# Fitting a nanobody to a NIPSNAP domain, one question at a time

Q: What chemical problem does this site pose?

A: The target is a NIPSNAP domain-containing protein from Bacteria. The surface in question is mixed. Met76, Phe81, Pro90, Ile93, Leu94 and Val96 offer nonpolar area, while Arg82 and Arg95 bring positive charge, and exposed backbone groups need hydrogen-bond partners. A binder has to cover the nonpolar part without leaving the polar groups unsatisfied. Everything below, structures and outcomes alike, is computed; no assay has measured any of it.

Target sequence: MKTYELRTYWLSTPEAAQAYVDTHWPRHIPSLSKFGITTRGIWLAAATEYDPSNRVVALVSYADGIDPAAASADFMGSADFREDMAGFSPADILRVEAVALEPAAASPLA

Q: What does the first parent bring to this surface?

A: It is a nanobody, a single antibody domain that binds mainly through three loops, CDR1, CDR2 and CDR3. Its residues are numbered sequentially along the chain, not by an antibody scheme. In the model, Phe30 and Leu32 of CDR1 lie against nonpolar target side chains and the arginines beside them. Tyr52, Leu53 and Trp54 of CDR2 gather around target Pro90 and Ile93, and Asp55 forms a salt bridge with target Arg82. In CDR3, Glu100 pairs with target Arg95, and Lys101 runs along target Leu94. "The parent" always means the best design so far.

Starting design: QVQLVESVGGLVQPGDSLRLSCAASGPSSFILAMAWFRQVPGKEREFVSHIYLWDETHYADSVEGRFTISRDSAKRTVYLQMNTLAPEDTAAYYCAASSEKPGLYYRPESYDSWGQGTLVTVSS

Computed backbone of the complex, before any changes:
């Protein structure tokens, strides 16, 4: 059974969130695959009056037998990661949250 | 929850160098910032150095030019290279981490995980 992880990234501006989704995450997709991390979806969260924050949401899965923490750390220390993030300011990433998920029996993703 | 473990400190002579390390372990989490603070008994923790994504760094005036912070993301480890040590650098050194960009990087309240501390003594 695959381990899933829902990630939320808070970005400083709408422009940073758009760049993250449109430019940097597409680069991450093949890079993450090298580390056993499959991208299942990437989204811009809708900003509202009650939550005007600029958020990108990503769903990933980890291949069987891979330690999620180790795989993510290896990716973040890699040349692929640095190349993926070229042109993006680290100051624009304000917060990252991750929630580990196990698929329910009826879930279309398993 | 992230656990932070500092390397063993030491007793050194004035002018010596010492390198501290701090390794993060535990469940998957994103660490955006890591920092070093120090504390002399009876005083509040004092900011030493801070490192953020892509090796953006900040230093307290008292250590700038002598101390260097660096990071190995693959090992989830931060380092503090301390050169030209003086007796006034004697303190317990604490590693700190945050899953958020610190609003005020020099404030201990900006960090949500802490190591147990390691003693560095510079003889007088």

## 1. Serine 99 to asparagine

Q: How does the parent respond to one replacement in CDR3, serine 99 to asparagine?

A: This design is a better predicted binder, and it becomes the new parent. Ser99 makes only slight contact with target Arg95 and Val96. Asn99 forms two kinds of hydrogen bond with target Val96, one between the two backbones and one from its side chain to the Val96 backbone. The likely reason is that the amide side chain can hydrogen-bond to a backbone that serine leaves unused.

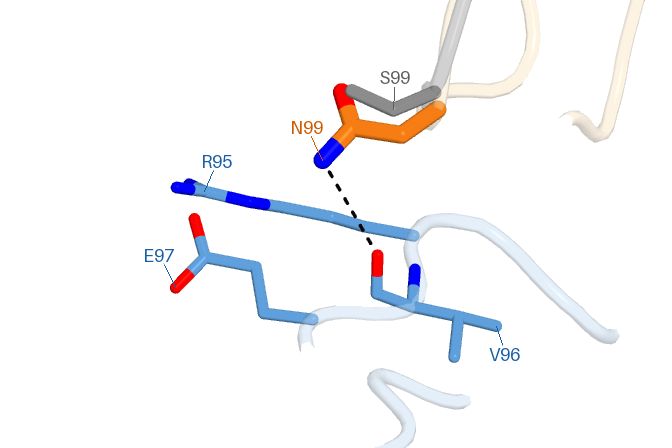
Close-up of serine 99 to asparagine, with the old side chain gray, the new one orange and target residues Arg95, Val96 and Glu97 blue. Dashes in these pictures mark polar contacts in a single prediction; a bond that most other predictions lack is treated as absent in the text.

## 2. Phenylalanine 30 to aspartate, leucine 53 to methionine, aspartate 55 to tryptophan

Q: What if CDR1 takes phenylalanine 30 to aspartate, while CDR2 takes leucine 53 to methionine and aspartate 55 to tryptophan?

A: The calculation strongly disfavors this design, and the parent stays. In the parent, Phe30 rests on target Arg7, Met76, Val96 and Ala98, Leu53 on Pro90 and Ile93, and Asp55 pairs with Arg82. The model cannot place the three new side chains dependably, so their contacts cannot be read. A charged aspartate in place of Phe30 probably suits the nonpolar neighbors badly, but the three effects are not separated.

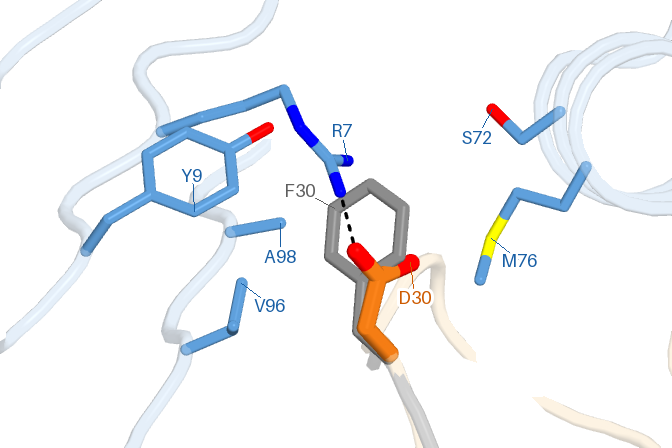
Close-up of phenylalanine 30 to aspartate, with target residues Arg7, Tyr9, Ser72, Met76, Val96 and Ala98.

## 3. Tryptophan 54 to arginine

Q: Can arginine stand in for tryptophan 54 in CDR2?

A: A large predicted loss follows, and the parent is kept. Trp54 covers target Phe81, Met85, Pro90 and Ile93, all nonpolar. No reliable position emerges for Arg54. Since this is the only replacement, the loss belongs to it, and the plausible cause is a positive charge where a broad aromatic ring had nonpolar company.

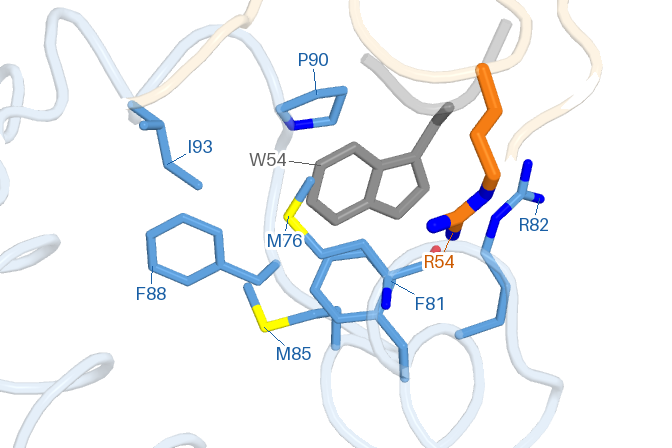
Close-up of tryptophan 54 to arginine, the variant laid onto the earlier design's pose, with target residues Met76, Phe81, Arg82, Met85, Phe88, Pro90 and Ile93.

## 4. Leucine 32 to valine, leucine 53 to asparagine

Q: What becomes of the parent with leucine 32 to valine in CDR1 and leucine 53 to asparagine in CDR2?

A: The pair is predicted to weaken binding greatly, so neither replacement is carried forward. Leu32 sits against target Arg95 and Val96, and Leu53 against Pro90 and Ile93. The model is unsure where either new side chain goes. Valine is smaller than leucine and asparagine is more polar, so lost nonpolar cover is a reasonable guess, though the blame cannot be divided.

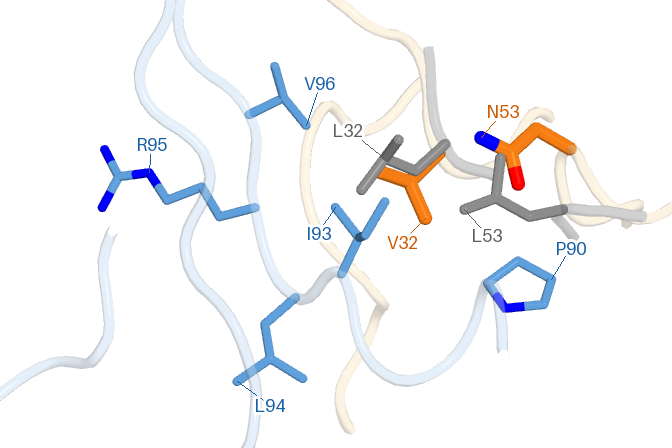
Close-up of leucine 32 to valine and leucine 53 to asparagine, with target residues Pro90, Ile93, Leu94, Arg95 and Val96.

## 5. Serine 29 to threonine, leucine 53 to tyrosine

Q: How does the parent fare with serine 29 to threonine in CDR1 and leucine 53 to tyrosine in CDR2?

A: The calculation favors this design, and both replacements enter the new parent. Tyr53 still covers target Pro90 and adds a side-chain hydrogen bond to its backbone, though it gives up Ile93. Thr29 only grazes Val96, where Ser29 had no steady contact. Nearby, Leu32 gains Ile93 and Leu94 and Trp54 gains Ala91, while Phe30 loses Ala98, Trp54 loses Phe81 and Tyr52 loses its hydrogen bond to the Ile93 backbone. Tyrosine's mix of ring and hydroxyl may suit this spot, but the pair is not tested apart.

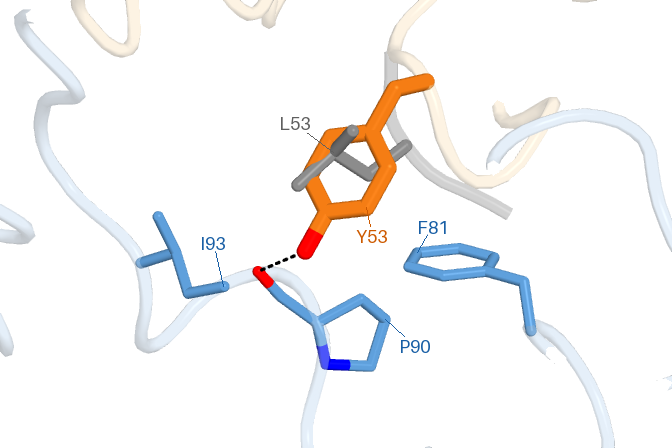
Close-up of leucine 53 to tyrosine, with target residues Phe81, Pro90 and Ile93.

## 6. Proline 27 to phenylalanine, leucine 32 to phenylalanine

Q: Does CDR1 accept two phenylalanines, at proline 27 and at leucine 32?

A: This is a far poorer predicted binder, and the parent remains. Pro27 has only a light touch on target Ala69, whereas Leu32 lies against Ile93, Leu94 and Arg95. Neither phenylalanine receives a trustworthy placement. Both rings are bulkier than what they replace, so crowding is possible; which one matters more is unknown.

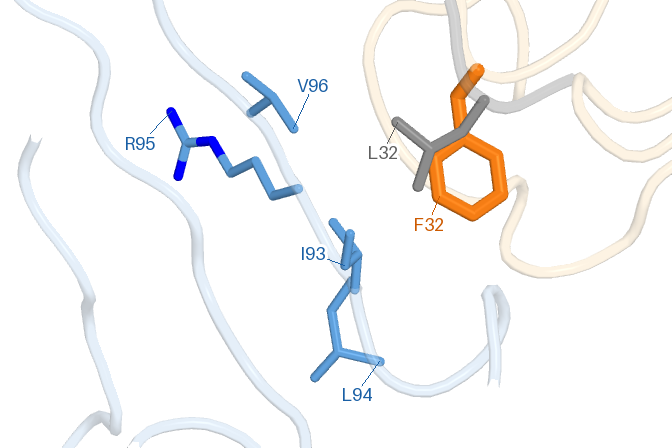
Close-up of leucine 32 to phenylalanine, with target residues Ile93, Leu94, Arg95 and Val96.

## 7. Serine 28 to isoleucine, tyrosine 53 to leucine, tryptophan 54 to glutamate

Q: What follows from serine 28 to isoleucine in CDR1, with tyrosine 53 to leucine and tryptophan 54 to glutamate in CDR2?

A: Binding is predicted to weaken greatly, and the parent is unchanged. Ser28 hydrogen-bonds with target Glu5 and lies near Pro68 and Ala69. Tyr53 bonds to the Pro90 backbone and covers that proline, while Trp54 covers Pro90 and Ala91. The replacements have no well-defined positions. Two of them remove polar groups that bond to the target and the third puts a charge in a nonpolar spot, which may explain the loss only as a group.

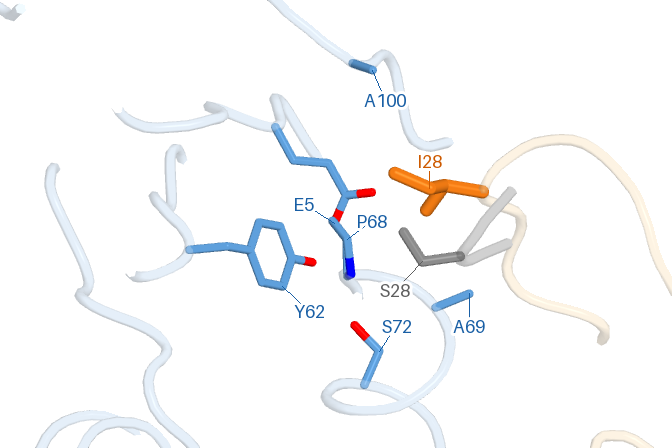
Close-up of serine 28 to isoleucine, with target residues Glu5, Tyr62, Pro68, Ala69, Ser72 and Ala100.

## 8. Threonine 29 to methionine, phenylalanine 30 to isoleucine, asparagine 99 to tyrosine

Q: What if threonine 29 becomes methionine and phenylalanine 30 isoleucine in CDR1, and asparagine 99 becomes tyrosine in CDR3?

A: The design shows a large predicted loss and is not adopted. Thr29 has little to lose, being only in glancing contact with target Val96. Phe30 lies on Met76 and Val96, and Asn99 holds both of its hydrogen bonds with Val96. The model does not settle on positions for the new side chains. Tyrosine lacks asparagine's compact amide, which could cost the side-chain bond, but three changes are entangled here.

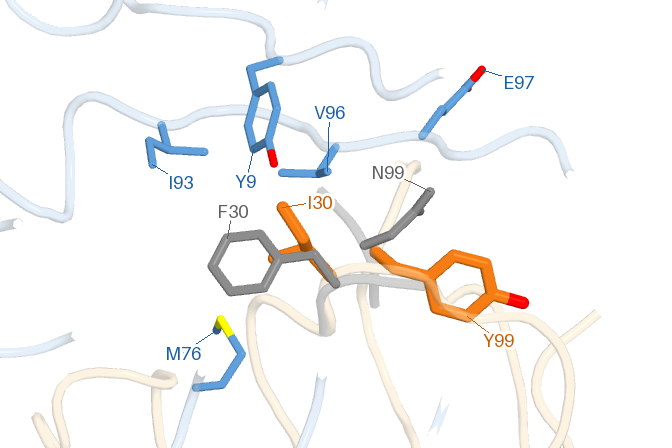
Close-up of phenylalanine 30 to isoleucine and asparagine 99 to tyrosine, the variant laid onto the earlier design's pose, with target residues Tyr9, Met76, Ile93, Val96 and Glu97.

## 9. Glutamate 100 to isoleucine, lysine 101 to leucine

Q: Two charged neighbors in CDR3 become nonpolar, glutamate 100 to isoleucine and lysine 101 to leucine. How does the design compare?

A: It is a better predicted binder and becomes the parent, with both replacements kept. Ile100 still lies on target Arg95 but gives up Glu100's salt bridge. Leu101 keeps the backbone-to-backbone hydrogen bond with Leu94 and the contact with its side chain, and adds Ala91. Elsewhere, Ser28 loses its bond with Glu5 and Leu32 its contact with Leu94. Better nonpolar matching may outweigh the lost charge pair, though the two contributions are not separated here.

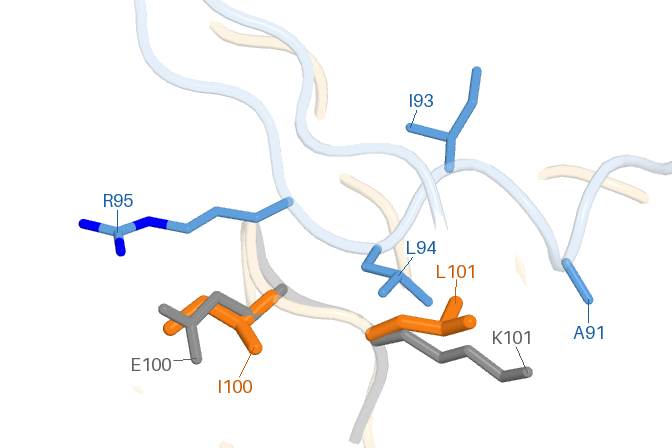
Close-up of lysine 101 to leucine and glutamate 100 to isoleucine, with target residues Ala91, Ile93, Leu94 and Arg95.

## 10. Serine 28 to isoleucine, tyrosine 53 to leucine, tryptophan 54 to glutamate, in the new parent

Q: Do serine 28 to isoleucine, tyrosine 53 to leucine and tryptophan 54 to glutamate behave differently now that CDR3 carries Ile100 and Leu101?

A: They do not: the calculation again disfavors the trio by a wide margin, and the parent stands. Ser28 now hydrogen-bonds with target Ser72, while Tyr53 and Trp54 keep their earlier roles at Pro90 and Ala91. Once more the new side chains cannot be located with confidence. The nonpolar CDR3 pair evidently does not compensate, and the same inference about lost polar groups and a misplaced charge applies.

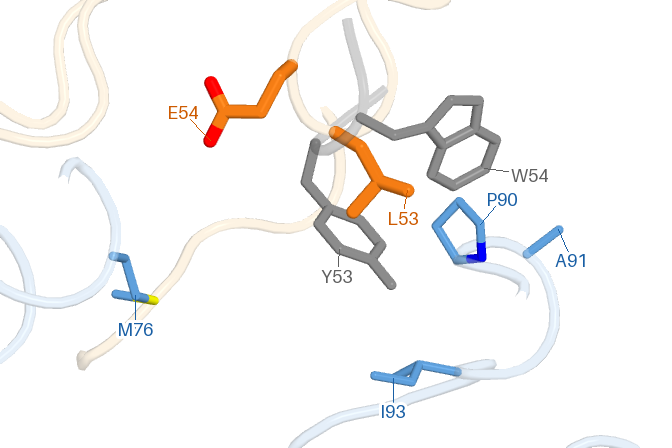
Close-up of tyrosine 53 to leucine and tryptophan 54 to glutamate, the variant laid onto the earlier design's pose, with target residues Met76, Pro90, Ala91 and Ile93.

## 11. Glycine 103 to arginine, leucine 104 to glutamate, aspartate 112 to alanine

Q: Further along CDR3, what do glycine 103 to arginine, leucine 104 to glutamate and aspartate 112 to alanine do together?

A: Together they are predicted to strengthen binding, and all three pass into the new parent. None of these positions has a steady target contact before or after the replacement. The interface therefore offers no explanation. An effect within the nanobody itself is conceivable, but nothing here shows it, and the three are never tried singly.

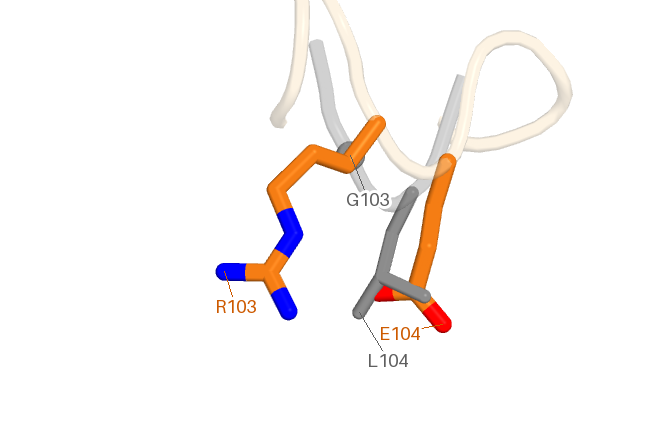
Close-up of glycine 103 to arginine and leucine 104 to glutamate, with no target residue close enough to be drawn.

## 12. Glycine 26 to isoleucine, tyrosine 53 to tryptophan, leucine 101 to phenylalanine

Q: Three larger side chains arrive, one per loop: glycine 26 to isoleucine, tyrosine 53 to tryptophan and leucine 101 to phenylalanine. What is the result?

A: The result is a far poorer predicted binder, so the parent holds. Trp53 covers target Phe81, Pro90 and Ile93 but loses Tyr53's hydrogen bond to the Pro90 backbone. Phe101 retains all of Leu101's contacts with Ala91 and Leu94. Ile26 loses a faint contact with Ala69, which Pro27 picks up, and Arg76 leaves Ala73. These modest shifts do not account for so large a loss.

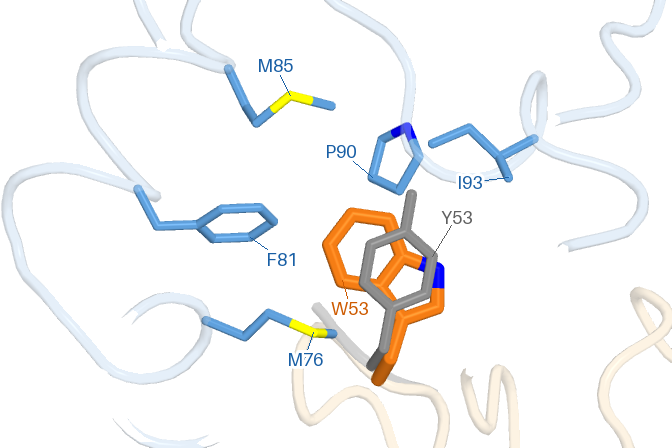
Close-up of tyrosine 53 to tryptophan, with target residues Met76, Phe81, Met85, Pro90 and Ile93.

## 13. Serine 28 to valine, alanine 33 to serine, serine 98 to glycine

Q: How does the parent take serine 28 to valine and alanine 33 to serine in CDR1, plus serine 98 to glycine at the start of CDR3?

A: Predicted binding drops sharply, and nothing is carried forward. Only Ser28 has a steady target contact in the parent, a hydrogen bond with Glu5. The model gives no clear position for any of the three replacements. Valine cannot make a side-chain hydrogen bond, which may contribute, but Ala33 and Ser98 could matter too.

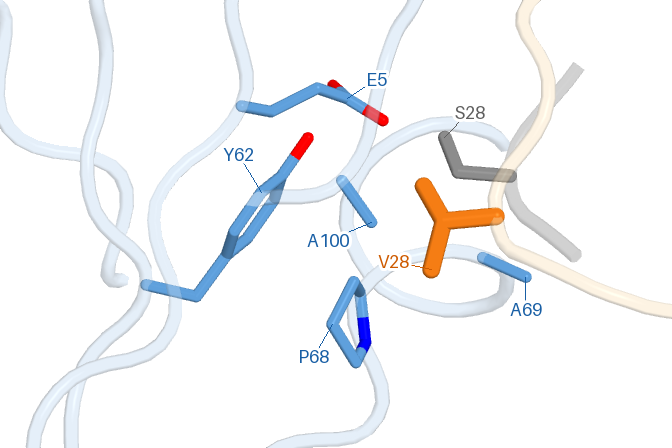
Close-up of serine 28 to valine, with target residues Glu5, Tyr62, Pro68, Ala69 and Ala100.

## 14. Phenylalanine 30 to isoleucine, glutamate 56 to leucine

Q: What do phenylalanine 30 to isoleucine in CDR1 and glutamate 56 to leucine in CDR2 bring?

A: They bring a large predicted loss, and the parent is retained. The nanobody settles differently on the target. Ile30 touches target Arg7 and Val96 but no longer Met76, and Leu56 just reaches Pro90. Thr29 gains a hydrogen bond with Glu5 and contact with Pro68, while Tyr53 loses its bond to the Pro90 backbone and Trp54 its contact with Ala91. Isoleucine lacks phenylalanine's aromatic ring, a possible reason for the shift, although Leu56 may share in it.

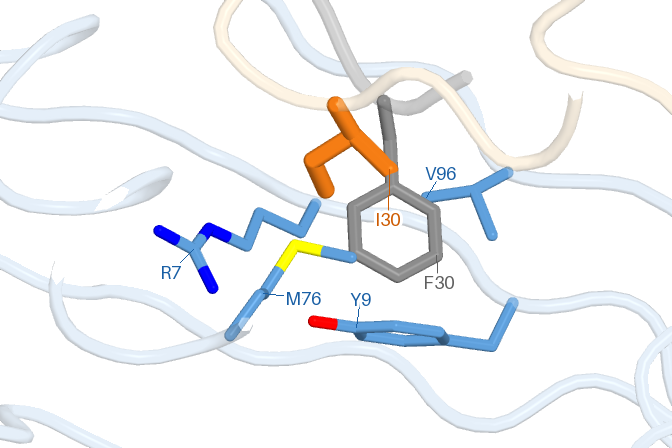
Close-up of phenylalanine 30 to isoleucine, with target residues Arg7, Tyr9, Met76 and Val96.

## 15. Leucine 101 to lysine

Q: With Ile100 left in place, what does leucine 101 to lysine do in CDR3?

A: It is predicted to weaken binding, plainly but not drastically, and Leu101 stays in the parent. Lys101 keeps the backbone pairing with target Leu94 and the contact with its side chain. It trades its cover of Ala91 for a side-chain hydrogen bond to the Ala91 backbone, and Leu32 regains Leu94. A charged group beside nonpolar residues probably costs more than the new bond returns.

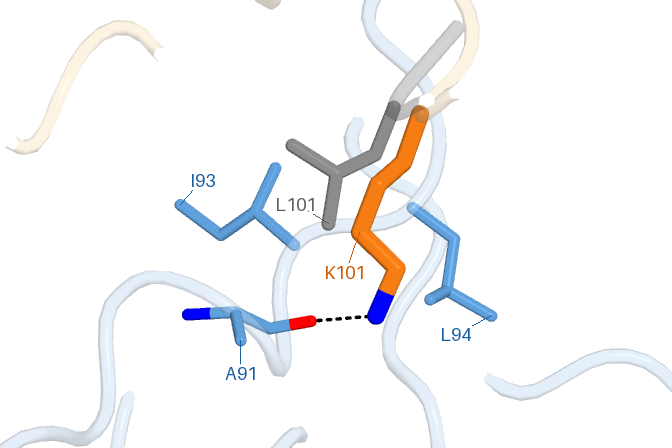
Close-up of leucine 101 to lysine, with target residues Ala91, Ile93 and Leu94.

## 16. Phenylalanine 30 to isoleucine, tryptophan 54 to glutamate

Q: What happens when phenylalanine 30 to isoleucine in CDR1 is joined by tryptophan 54 to glutamate in CDR2?

A: The calculation disfavors this design heavily, leaving the parent in place. Ile30 again touches target Arg7 and Val96 rather than Met76, and Thr29 again turns to Glu5 and Pro68. Glu54 has no steady contact where Trp54 covers Pro90 and Ala91, and Tyr53 loses its bond to the Pro90 backbone. Losing two aromatic rings from a nonpolar area is the likely problem, with the shares unknown.

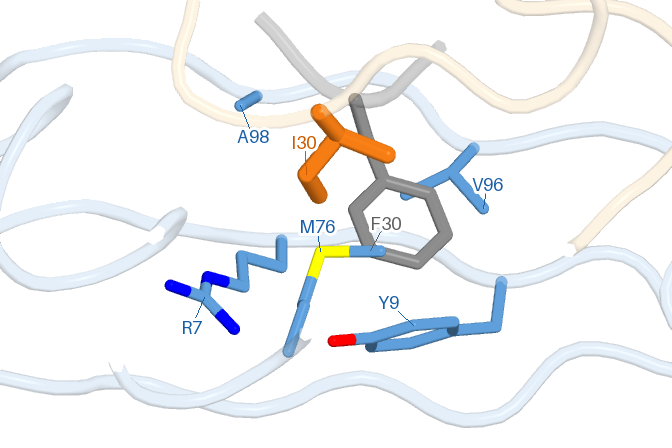
Close-up of phenylalanine 30 to isoleucine, with target residues Arg7, Tyr9, Met76, Val96 and Ala98.

## 17. Leucine 32 to tryptophan, isoleucine 100 to leucine

Q: Is there room for leucine 32 to tryptophan in CDR1 alongside isoleucine 100 to leucine in CDR3?

A: The prediction is a much weaker binder, and the parent keeps both original residues. Leu32 lies against target Ile93, Arg95 and Val96, and Ile100 against Arg95. The model finds no firm arrangement for the new pair. Tryptophan is much larger than leucine, so poor fit is a fair suspicion, but Leu100 cannot be cleared.

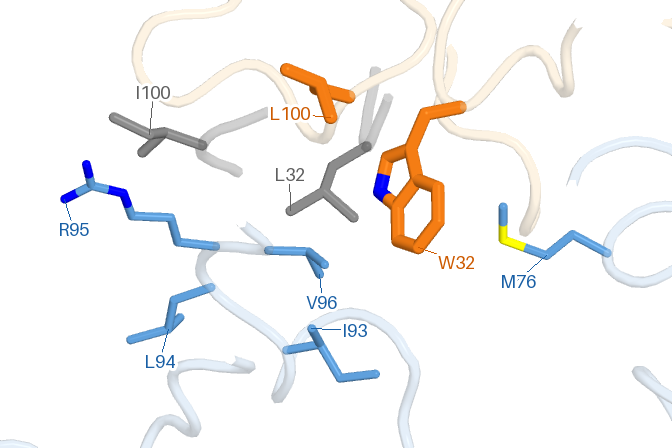
Close-up of leucine 32 to tryptophan and isoleucine 100 to leucine, with target residues Met76, Ile93, Leu94, Arg95 and Val96.

## 18. Leucine 32 to phenylalanine, asparagine 99 to valine

Q: How does the parent compare with a design carrying leucine 32 to phenylalanine in CDR1 and asparagine 99 to valine in CDR3?

A: The new design is far poorer by prediction, and the parent is not displaced. Phe32 keeps Leu32's contacts with target Ile93, Arg95 and Val96 and even adds Leu94. Val99 loses both hydrogen bonds with Val96 and merely grazes it. Valine's side chain cannot hydrogen-bond, which fits the loss, though Phe32 may also carry a cost that its contacts do not show.

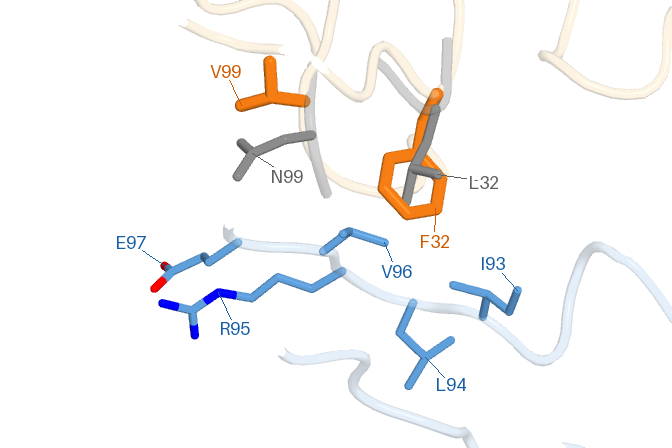
Close-up of leucine 32 to phenylalanine and asparagine 99 to valine, with target residues Ile93, Leu94, Arg95, Val96 and Glu97.

## The best design

Q: Which design stands at the end?

A: It is the parent formed in the eleventh comparison, carrying Thr29, Tyr53, Asn99, Ile100, Leu101, Arg103, Glu104 and Ala112. It is a far better predicted binder than the starting design, and its modelled interface is confident.

Final design: QVQLVESVGGLVQPGDSLRLSCAASGPSTFILAMAWFRQVPGKEREFVSHIYYWDETHYADSVEGRFTISRDSAKRTVYLQMNTLAPEDTAAYYCAASNILPREYYRPESYASWGQGTLVTVSS

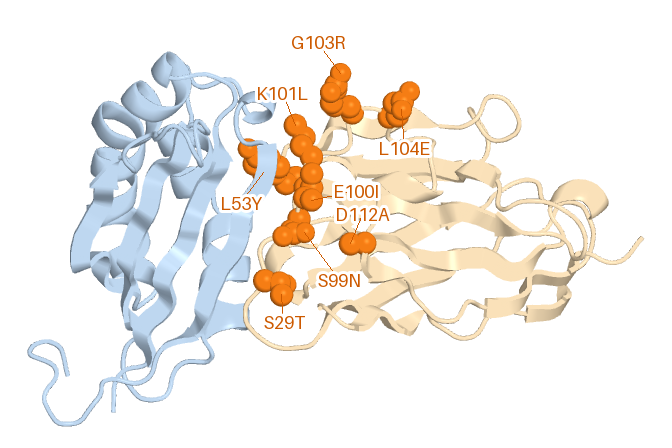
The whole final complex, with the target pale blue, the binder pale orange and the side chains that differ from the start shown as orange spheres.

## What this target wants from a binder

Q: Which positions carry the interface, and what does each need?

A: The predictions favor aromatic cover in CDR1 and CDR2. Trp54, over target Pro90 and Ala91, has the clearest support: arginine alone brings a large loss, and glutamate fails in every combination tried. Phe30, on Met76 and Val96, also looks valuable, since designs with aspartate or isoleucine there all fall far behind, though always with other changes. Tyr53 combines a ring with a hydrogen bond to the Pro90 backbone. It arrives together with Thr29, and designs replacing it with leucine or tryptophan do much worse, again in company.

Leu32 appears to need its medium, nonpolar size against Ile93, Arg95 and Val96; valine, phenylalanine and tryptophan all sit in strongly disfavored designs, none tested alone. Ser28 seems best left small and polar, near Glu5, with the same caution.

In CDR3, asparagine at 99 is supported on its own, through its hydrogen bonds with the Val96 backbone. Leucine at 101 is preferred to lysine in a direct comparison, beside Ala91 and Leu94. Isoleucine at 100 is favored only as Leu101's partner, which suggests that a salt bridge with Arg95 is not essential.

Q: What should a designer avoid?

A: The predictions argue against putting charge at 54 or 101, and they give reason for caution about bulk at 32 and about losing hydrogen-bonding side chains at 28, 53 and 99. They also warn against judging by contacts alone: some designs keep most of theirs and still fall far behind, while the changes at 103, 104 and 112 help as a group without touching the target.